# Pairing a Small Binder with an Exposed Strand Edge and a Charged Loop Rim

The target is a MipA/OmpV family protein from Fusobacterium nucleatum subsp. polymorphum; the sequence shown may be one domain of it. The binder is a 64-residue miniprotein with one helix and two strands.

Target sequence: MYLEGTEIGAKFIDTERFDTSVFFELQDGHYIKPSKMDSGYRTIKKRKFQQTFGLKADVRLDELSKNLTFSPYFSVGNRGTQTGASLSYLYMPAENIIISPLISTKYLSKKYTDYYFGVDRDELGGNITNEYNPDGAFEFGAGLYGEYYFTKHISALAYVNMSRYSSEVRKSPITEDRIITNVGAGLKYTF
Starting binder sequence: MSPRQRLRRIARDIGIIIALILRKKRAEDGSPNYLNVYEDDDGSVTLALVVDLERSHPLRRERR

A model of the two together, with the target as the first chain:
Amino acid sequence: MYLEGTEIGAKFIDTERFDTSVFFELQDGHYIKPSKMDSGYRTIKKRKFQQTFGLKADVRLDELSKNLTFSPYFSVGNRGTQTGASLSYLYMPAENIIISPLISTKYLSKKYTDYYFGVDRDELGGNITNEYNPDGAFEFGAGLYGEYYFTKHISALAYVNMSRYSSEVRKSPITEDRIITNVGAGLKYTF
Amino acid sequence: MSPRQRLRRIARDIGIIIALILRKKRAEDGSPNYLNVYEDDDGSVTLALVVDLERSHPLRRERR
């Protein structure tokens, strides 16, 4: 079992070549209050998180390259569905160092994109001058994850992730056309 | 149950409680802190305290 961020999951199939998990995500999506929007964009309705339930697999592609993993997933929630996959590589330049690059893609259903990035008539005002009803969209990502082990019990981690939505999201009056970034760090203890 | 197995269960259970507290704070005020909990097949338990140092929002969010 695992709890990672706001996701809880467990494997129910576990083989040398692949494993499959069920998961429950408590805070999927993009929370924002109108008061936290930039000036001129505060006439929107609040966007809330959703809970989602899904399936995912990690497929080890040892025949193509050792330490290469393909990780597809699918989830459903009250604000839409999504499916995606990632391809990751595990590089261990030393016994105590892990470096793992990743690329990913996901597809967001129309219900998802309409809730988060759509604009209804009653949300017009300020700089928001037109309604918007997006179709489904993609998000493409790349990331780098690292760990350093001080001992077998104590390690540090860090990550940098970047992504960009496809045009259905970027055309929304309430989104910025930019690279989405996520950077973080942490400490691990293994019992 | 061995002492090590007992310690691992205590760590897992305490870790889950702390993670739920941090999740509530995140939902209430956007706290960047997470506690991750992993239980591996060999019975080992890993706790990871993680901080989002930077997280962009796709919507036009107010900057500081």

The site poses a mixed problem. Two target strands, M1 to E4 and I180 to F191, offer backbone groups that want hydrogen-bonding partners. Around them lie greasy or aromatic patches (L3, L157, Y159, F191) and a loop rim rich in charge (K36, D38, R42, E176, R178). A binder must pair its own strands with the target's, cover the nonpolar surface, and place charges where they find opposites.

In the starting binder, strand residues V37 and E39 pair with target L3 and M1, while V45, L47, L49 and V51 pair with the target strand ending at F191. The helix lies over F191, L3 and T6, and the C-terminal tail runs along the loops.

Structures and outcomes alike are computed estimates of interface quality; no experiment stands behind them.

Each candidate below is compared with the parent, the best design so far. The starting binder is the first parent.

## 1. D41K with R60Q

Once D41K and R60Q are made, the interaction with the target is predicted to be preserved as in the parent. Binder D41 sits in a loop, in a salt bridge with target K11 but close to the like charge of D14. Lysine reverses the arrangement and forms a salt bridge with D14 instead. In the tail, R60 touches target Y41, I174, T175 and E176 and hydrogen-bonds to several loop residues. Q60 keeps a shorter set of these contacts, including the backbone pairing with I174. With acid and base both nearby, either charge at position 41 probably finds a partner. The parent stays as it was.

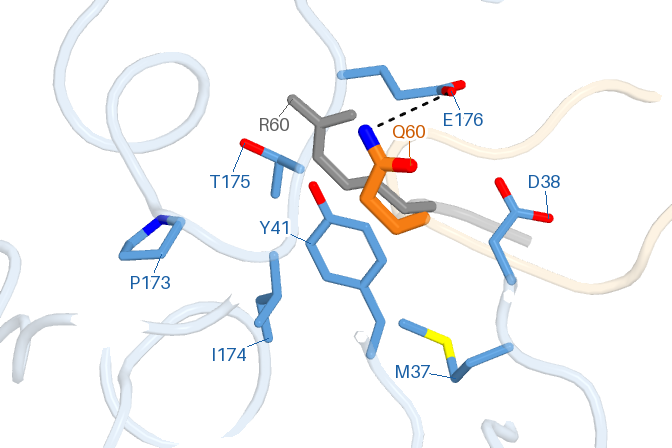
Close-up of R60Q, with the old side chain in gray, the new one in orange and target residues M37, D38, Y41, P173, I174, T175 and E176 in blue. The close-ups each come from a single predicted structure, whose polar contacts are dashed; some don't hold up in repeat predictions, and the text doesn't count them.

## 2. D41H

D41H is worth a look, because it is not expected to move binding to the target. It replaces the same loop aspartate, this time alone. The salt bridge with target K11 goes, and so does the crowding against D14; H41 hydrogen-bonds to D14 instead. One polar contact replaces another, which may be why the prediction hardly changes. The mutation is not carried forward.

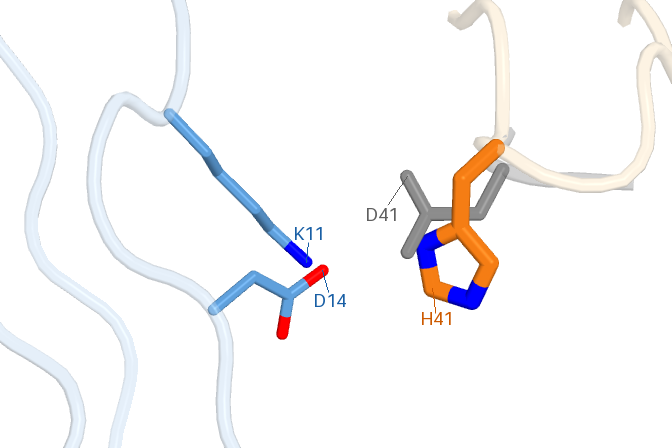
Close-up of D41H beside target residues K11 and D14.

## 3. V51K with E62R

As long as V51K and E62R are included, the binder is predicted to track the parent closely. V51 lies in the second strand, where its backbone pairs with target A185, and K51 keeps that pairing. E62, in the tail, pairs through its backbone with target K36 and forms a salt bridge with R42. R62 keeps the backbone pairing but sets a positive charge near both K36 and R42. That repulsion should be unfavorable, yet the pair of mutations shows no clear cost; solvent may screen the charges. The parent is unchanged.

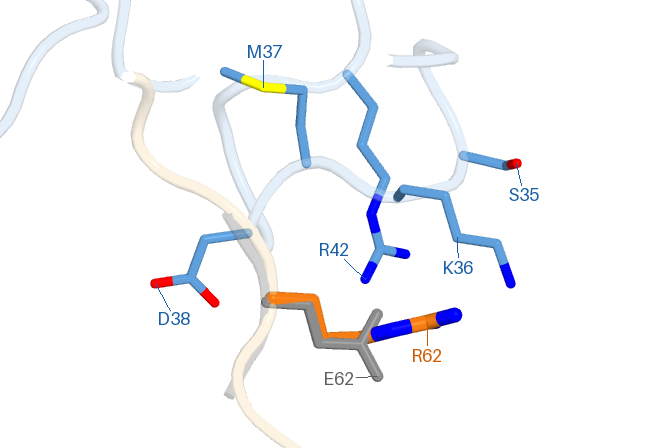
Close-up of E62R beside target residues S35, K36, M37, D38 and R42.

## 4. A11I with L53P

Against the target, the form with A11I and L53P is predicted to perform better than the parent. Helix residue A11 rests on target F191, and I11 stays there with a larger nonpolar side chain. L53, in the loop after the second strand, pairs through its backbone with target V183 and touches G184. P53 gives up that pairing and keeps only a faint contact with V183, and neighboring E54 loses its hydrogen bonds to N182 and V183. Nearby, D52 now touches Y159, R55 touches V183 and P58 touches I180.

More nonpolar surface against F191 could help, but the two mutations came together, so neither can claim the gain. Both are carried forward, and this candidate becomes the parent.

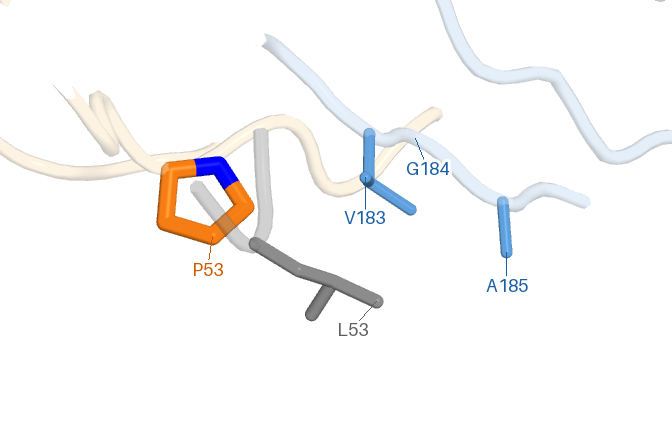
Close-up of L53P beside target residues V183, G184 and A185.

## 5. E39L

Once the E39L variant is adopted, the binder is predicted to bind the target far more loosely. E39 sits in the first strand, pairing through its backbone with target M1 and resting against it. L39 keeps the backbone pairing but loses the side-chain contact. Leucine is close to glutamate in size but carries no charge, so the site may favor an acidic side chain here. The listed contacts change too little to explain so large a drop. The parent stands.

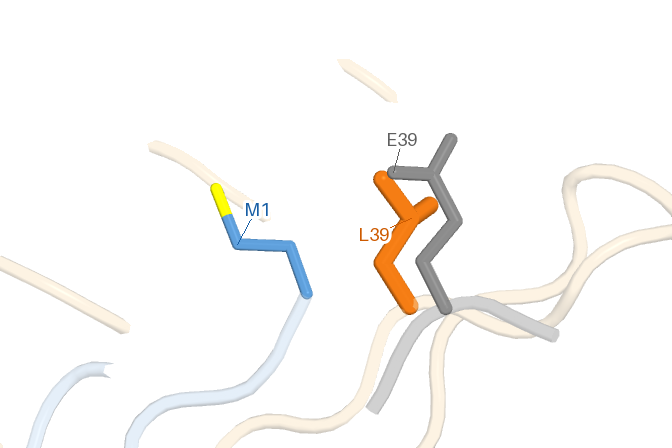
Close-up of E39L beside target residue M1.

## 6. V45S with V50I

Once V45S and V50I are made, the interaction with the target is predicted to be severely undermined. In the parent, V45 pairs through its backbone with target F191, and V50 lies against L157 and Y159, both in the second binder strand. For this candidate the model offers no placement it can trust, so the new contacts cannot be read. Serine is smaller and more polar than valine, which may weaken the strand's nonpolar packing, but the two mutations are not separated. Neither is kept.

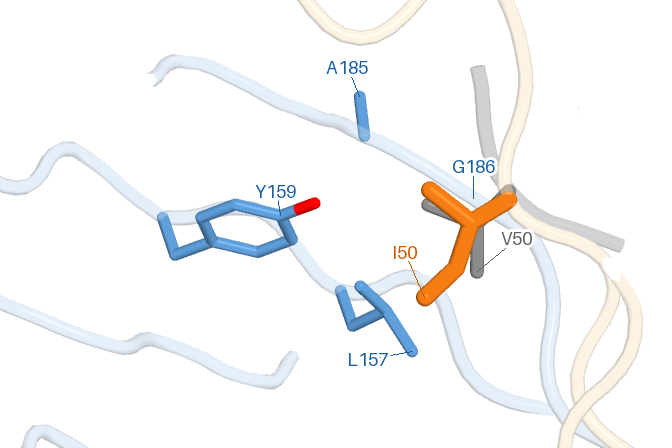
Close-up of V50I beside target residues L157, Y159, A185 and G186.

## 7. L49S

L49S is worth a look, because it is predicted to impair binding to the target badly. L49 is central to the second strand, where its backbone pairs with target L187. With serine, the model again fails to settle on a reliable placement. The only steady contact in the parent is through the backbone, which serine could also make, so the leucine side chain may matter for the binder's own packing. The small polar replacement would supply little of that. The parent is retained.

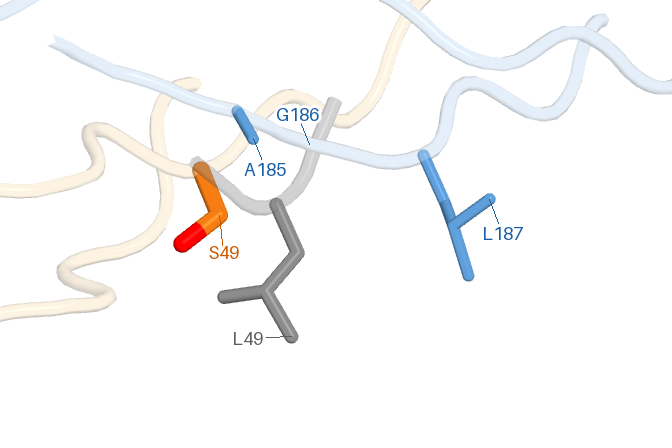
Close-up of L49S, with the variant laid onto the parent's pose, beside target residues A185, G186 and L187.

## 8. S31D with E62R

As long as S31D and E62R are included, the binder is expected to underperform the parent by a wide margin. S31 is in a loop with no steady contact to the target, and D31 has none either. At position 62, arginine keeps the backbone pairing with target K36 but swaps the salt bridge with R42 for a like-charge approach. The whole binder also shifts: R8 loses its hydrogen bond to the backbone of F191, and V37 now pairs with G5.

E62R was tolerated beside V51K in an earlier parent, so charge repulsion alone is an incomplete explanation. The contacts do not show whether S31D, the pairing of mutations or the new background is responsible. Neither mutation is kept.

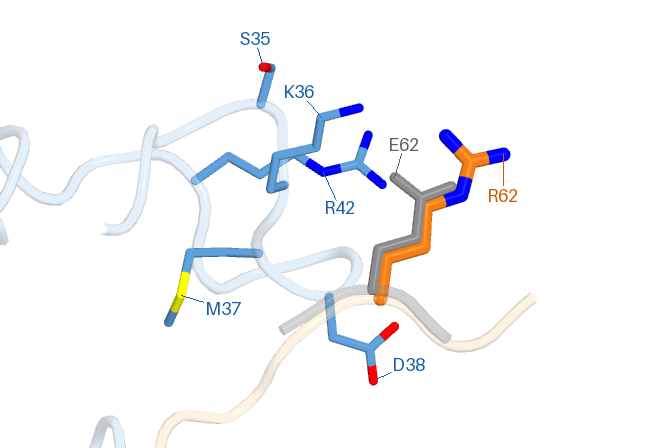
Close-up of E62R beside target residues S35, K36, M37, D38 and R42.

## 9. A19M with D52E

Against the target, the form with A19M and D52E is predicted to perform on a par with the parent. Helix residue A19 touches target L3; M19 reaches G5 instead, while R12 and V37 take up contact with L3. D52, in a loop, hydrogen-bonds to target Y159 and N182. E52 holds the bond to Y159 and rests against N182 and G184. Keeping the acid probably preserves the essential polar contact. Some contacts elsewhere are lost, including N36 with E4, and the balance comes out even. The parent remains.

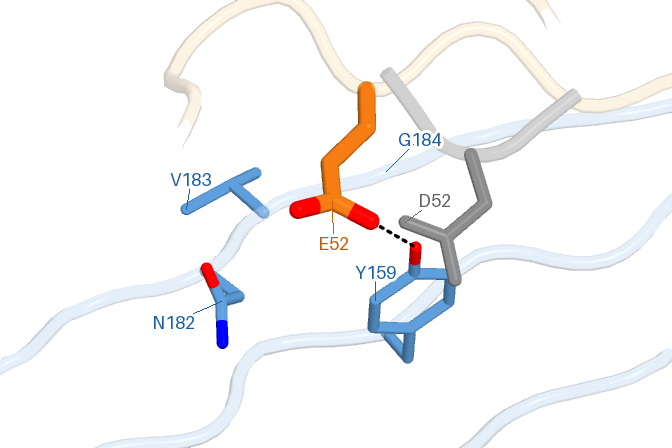
Close-up of D52E beside target residues Y159, N182, V183 and G184.

## 10. R8K with A27P

Once the variant with R8K and A27P is adopted, the binder is predicted to bind the target far more loosely. Helix residue R8 hydrogen-bonds to the backbone of target F191 and lies across its ring; K8 has no steady contact at all. A27, near the end of the helix, has only a faint contact with Q27 of the target, whereas P27 rests against F49. The binder shifts, and I11 also leaves F191. Proline is a poor fit within a helix, so it may contribute, but the two effects cannot be separated. The parent is kept.

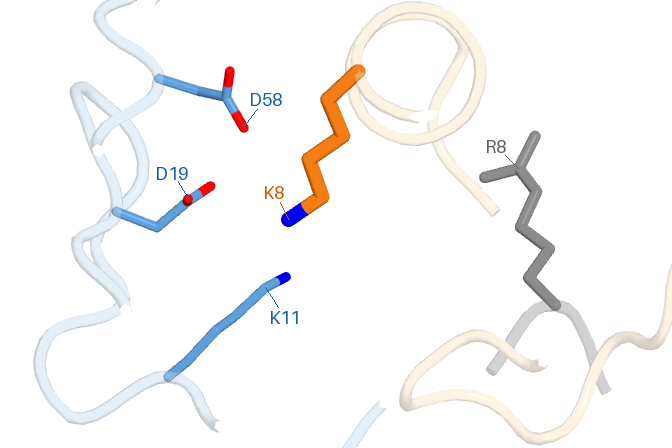
Close-up of R8K, with the old binder laid onto the new pose, beside target residues K11, D19 and D58.

## 11. L20Y

Once L20Y is made, the interaction with the target is predicted to be greatly undermined. L20 is a helix residue without steady target contact, and Y20 gains none. The losses appear elsewhere: V50 leaves target L157, D52 no longer rests against Y159, and R55 leaves V183. A bulkier, more polar ring may disturb packing inside the binder, though the contacts cannot confirm it. The mutation is dropped.

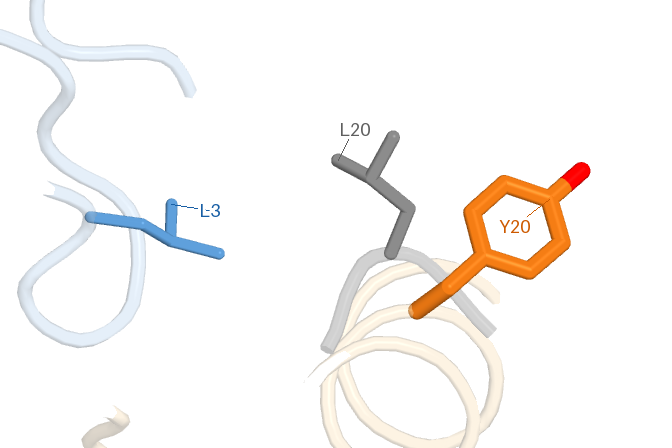
Close-up of L20Y beside target residue L3.

## 12. E39R with E62L

The pair E39R and E62L is worth a look, because it is predicted to impair binding to the target severely. R39 reverses the charge of the strand glutamate, and its backbone pairs with target L3 rather than M1. L62 keeps the backbone pairing with K36 but cannot form the salt bridge with R42. The pose moves, and both R8 and I11 lose F191. Removing two acids may hurt, but the shares are unknown. The parent holds.

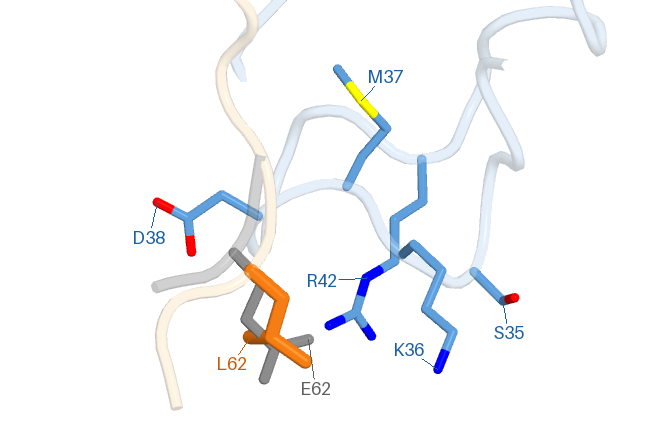
Close-up of E62L beside target residues S35, K36, M37, D38 and R42.

## 13. E39D

As long as E39D is included, the binder is expected to fall far short of the parent. Aspartate preserves the negative charge on a shorter side chain. Even so, the backbone pairing moves from target M1 to L3, the pose shifts, and R8 loses its hydrogen bond to the backbone of F191. Charge alone therefore appears insufficient at position 39; glutamate's length may matter as well. E39 stays in the parent.

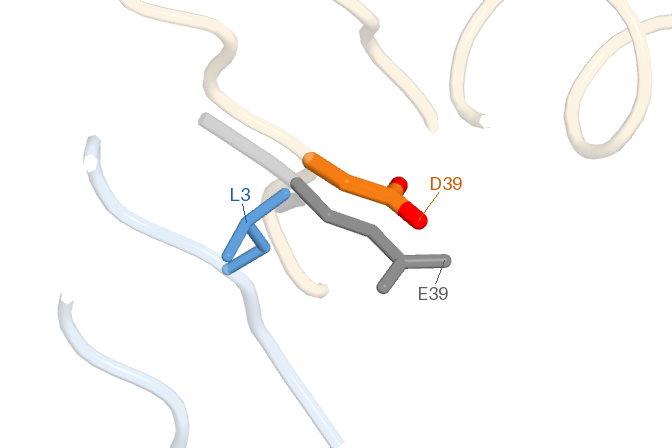
Close-up of E39D, with the old binder laid onto the new pose, beside target residue L3.

## 14. E39P

Against the target, the E39P form is predicted to perform far worse than the parent. P39 still touches target M1, and Y2 as well, but the backbone pairing with M1 disappears, and Y38 loses its contact with Y2. Proline lacks the backbone hydrogen that strand pairing commonly uses, a likely part of the cost, along with the lost acid. The parent does not change.

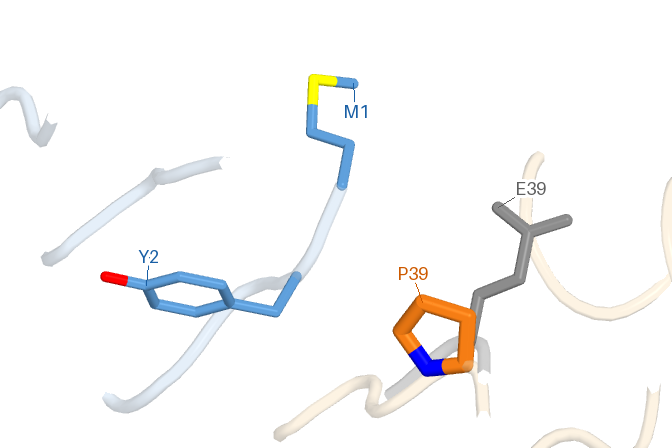
Close-up of E39P beside target residues M1 and Y2.

## 15. L47R

Once the L47R variant is adopted, the binder is predicted to bind the target far more loosely. L47 does two jobs in the second strand: its backbone pairs with target Y189, and its side chain covers F191. With R47 the model finds no placement worth trusting. A long, charged side chain is probably a poor substitute for leucine against that nonpolar ring. The parent is retained.

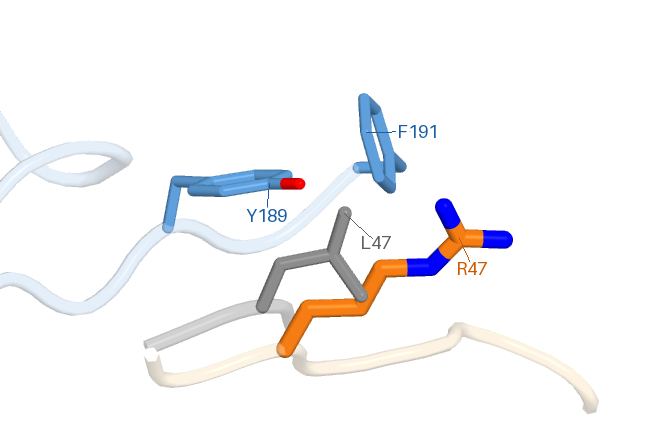
Close-up of L47R beside target residues Y189 and F191.

## 16. A48I

Once A48I is made, the interaction with the target is predicted to be heavily undermined. The small side chain of A48 rests on target K188. I48 instead meets L157, Y159 and G184, contacts that look attractive for a nonpolar residue. Yet the binder shifts, R8 loses its hydrogen bond to the backbone of F191, and N36 leaves E4. The extra bulk may force this movement. Alanine is kept.

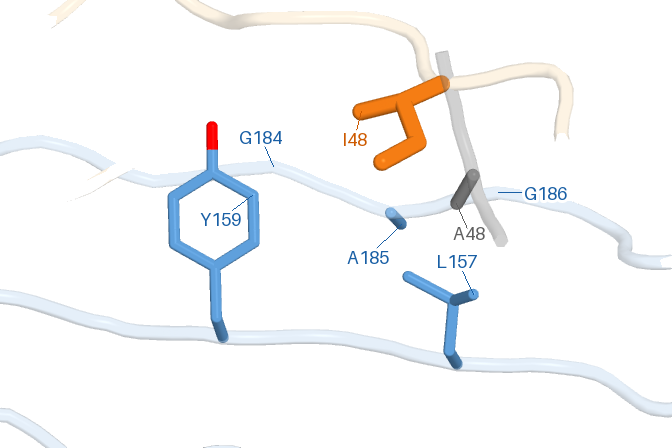
Close-up of A48I, with the old binder laid onto the new pose, beside target residues L157, Y159, G184, A185 and G186.

## 17. R23I

R23I is worth a look, because it is predicted to improve binding to the target. Helix residue R23 touches target T6 in the parent, with no charged partner there. I23 keeps the same contact. A nonpolar side chain may suit this spot better because it buries no unpaired charge. As a single mutation, it alone accounts for the gain. R23I is carried forward with A11I and L53P, giving a new parent.

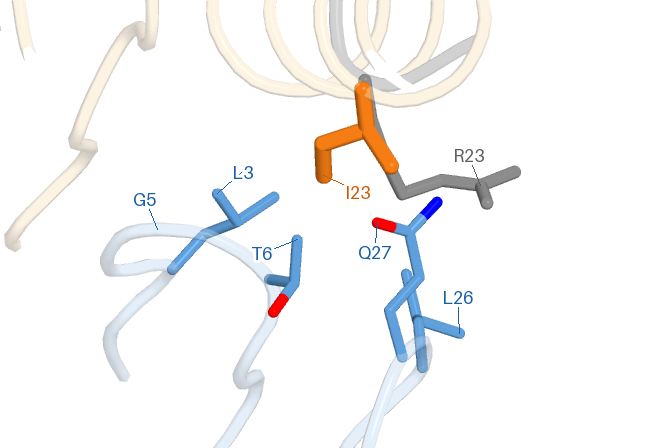
Close-up of R23I beside target residues L3, G5, T6, L26 and Q27.

## 18. I23L with D52F

As long as I23L and D52F are included, the binder is expected to underperform the parent by a wide margin. L23 still touches target T6. F52 rests against Y159, N182 and V183 but cannot replace the hydrogen bonds that D52 makes to Y159 and N182. Y38 also exchanges its bond with E4 for one with K188. Losing the acid at position 52 is a plausible cause, though the paired mutation leaves room for doubt. The parent stands.

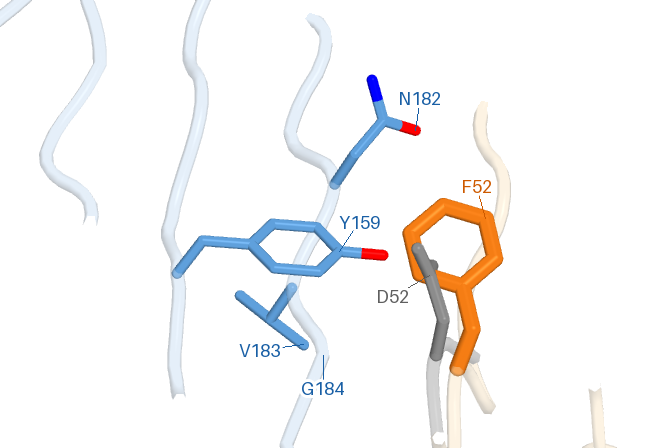
Close-up of D52F beside target residues Y159, N182, V183 and G184.

## The best design and what the target wants

The best design carries A11I, L53P and R23I, and is predicted to bind far better than the starting binder.

Final binder sequence: MSPRQRLRRIIRDIGIIIALILIKKRAEDGSPNYLNVYEDDDGSVTLALVVDPERSHPLRRERR

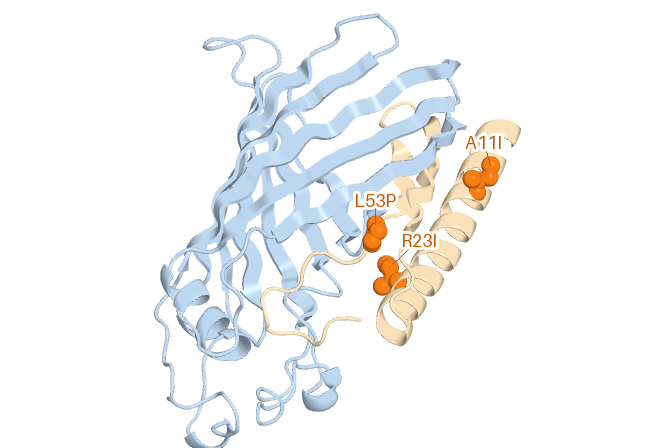
The whole final complex, with the target in pale blue, the binder in pale orange and the side chains that differ from the start as orange spheres.

The predictions favor a binder that keeps its second strand paired with the target strand from A185 to F191. L47 and L49 should stay nonpolar, since arginine at the first and serine at the second cost the model its reliable pose. Position 48 favors a small residue; isoleucine there is predicted to do harm despite new greasy contacts.

On the first strand, E39 is the most demanding position examined. Leucine, aspartate and proline each fail alone, and arginine fails alongside E62L, so both acid and length seem to count.

On the helix, a nonpolar residue is favored at 23, facing T6. Isoleucine at 11, facing F191, is promising but was tested only with L53P. R8 is best kept for its contacts with F191, although the evidence against lysine is shared with A27P. L20 is best left alone even though it does not touch the target.

Position 52 favors an acid that can hydrogen-bond to Y159: glutamate is tolerated, while phenylalanine appears in a failing pair. Position 41 is forgiving, since acidic, basic and histidine side chains all find partners near K11 and D14. E62 offers a salt bridge with R42, but its importance remains unsettled. Above all, avoid trading strand pairing or a well-placed polar contact for mere bulk.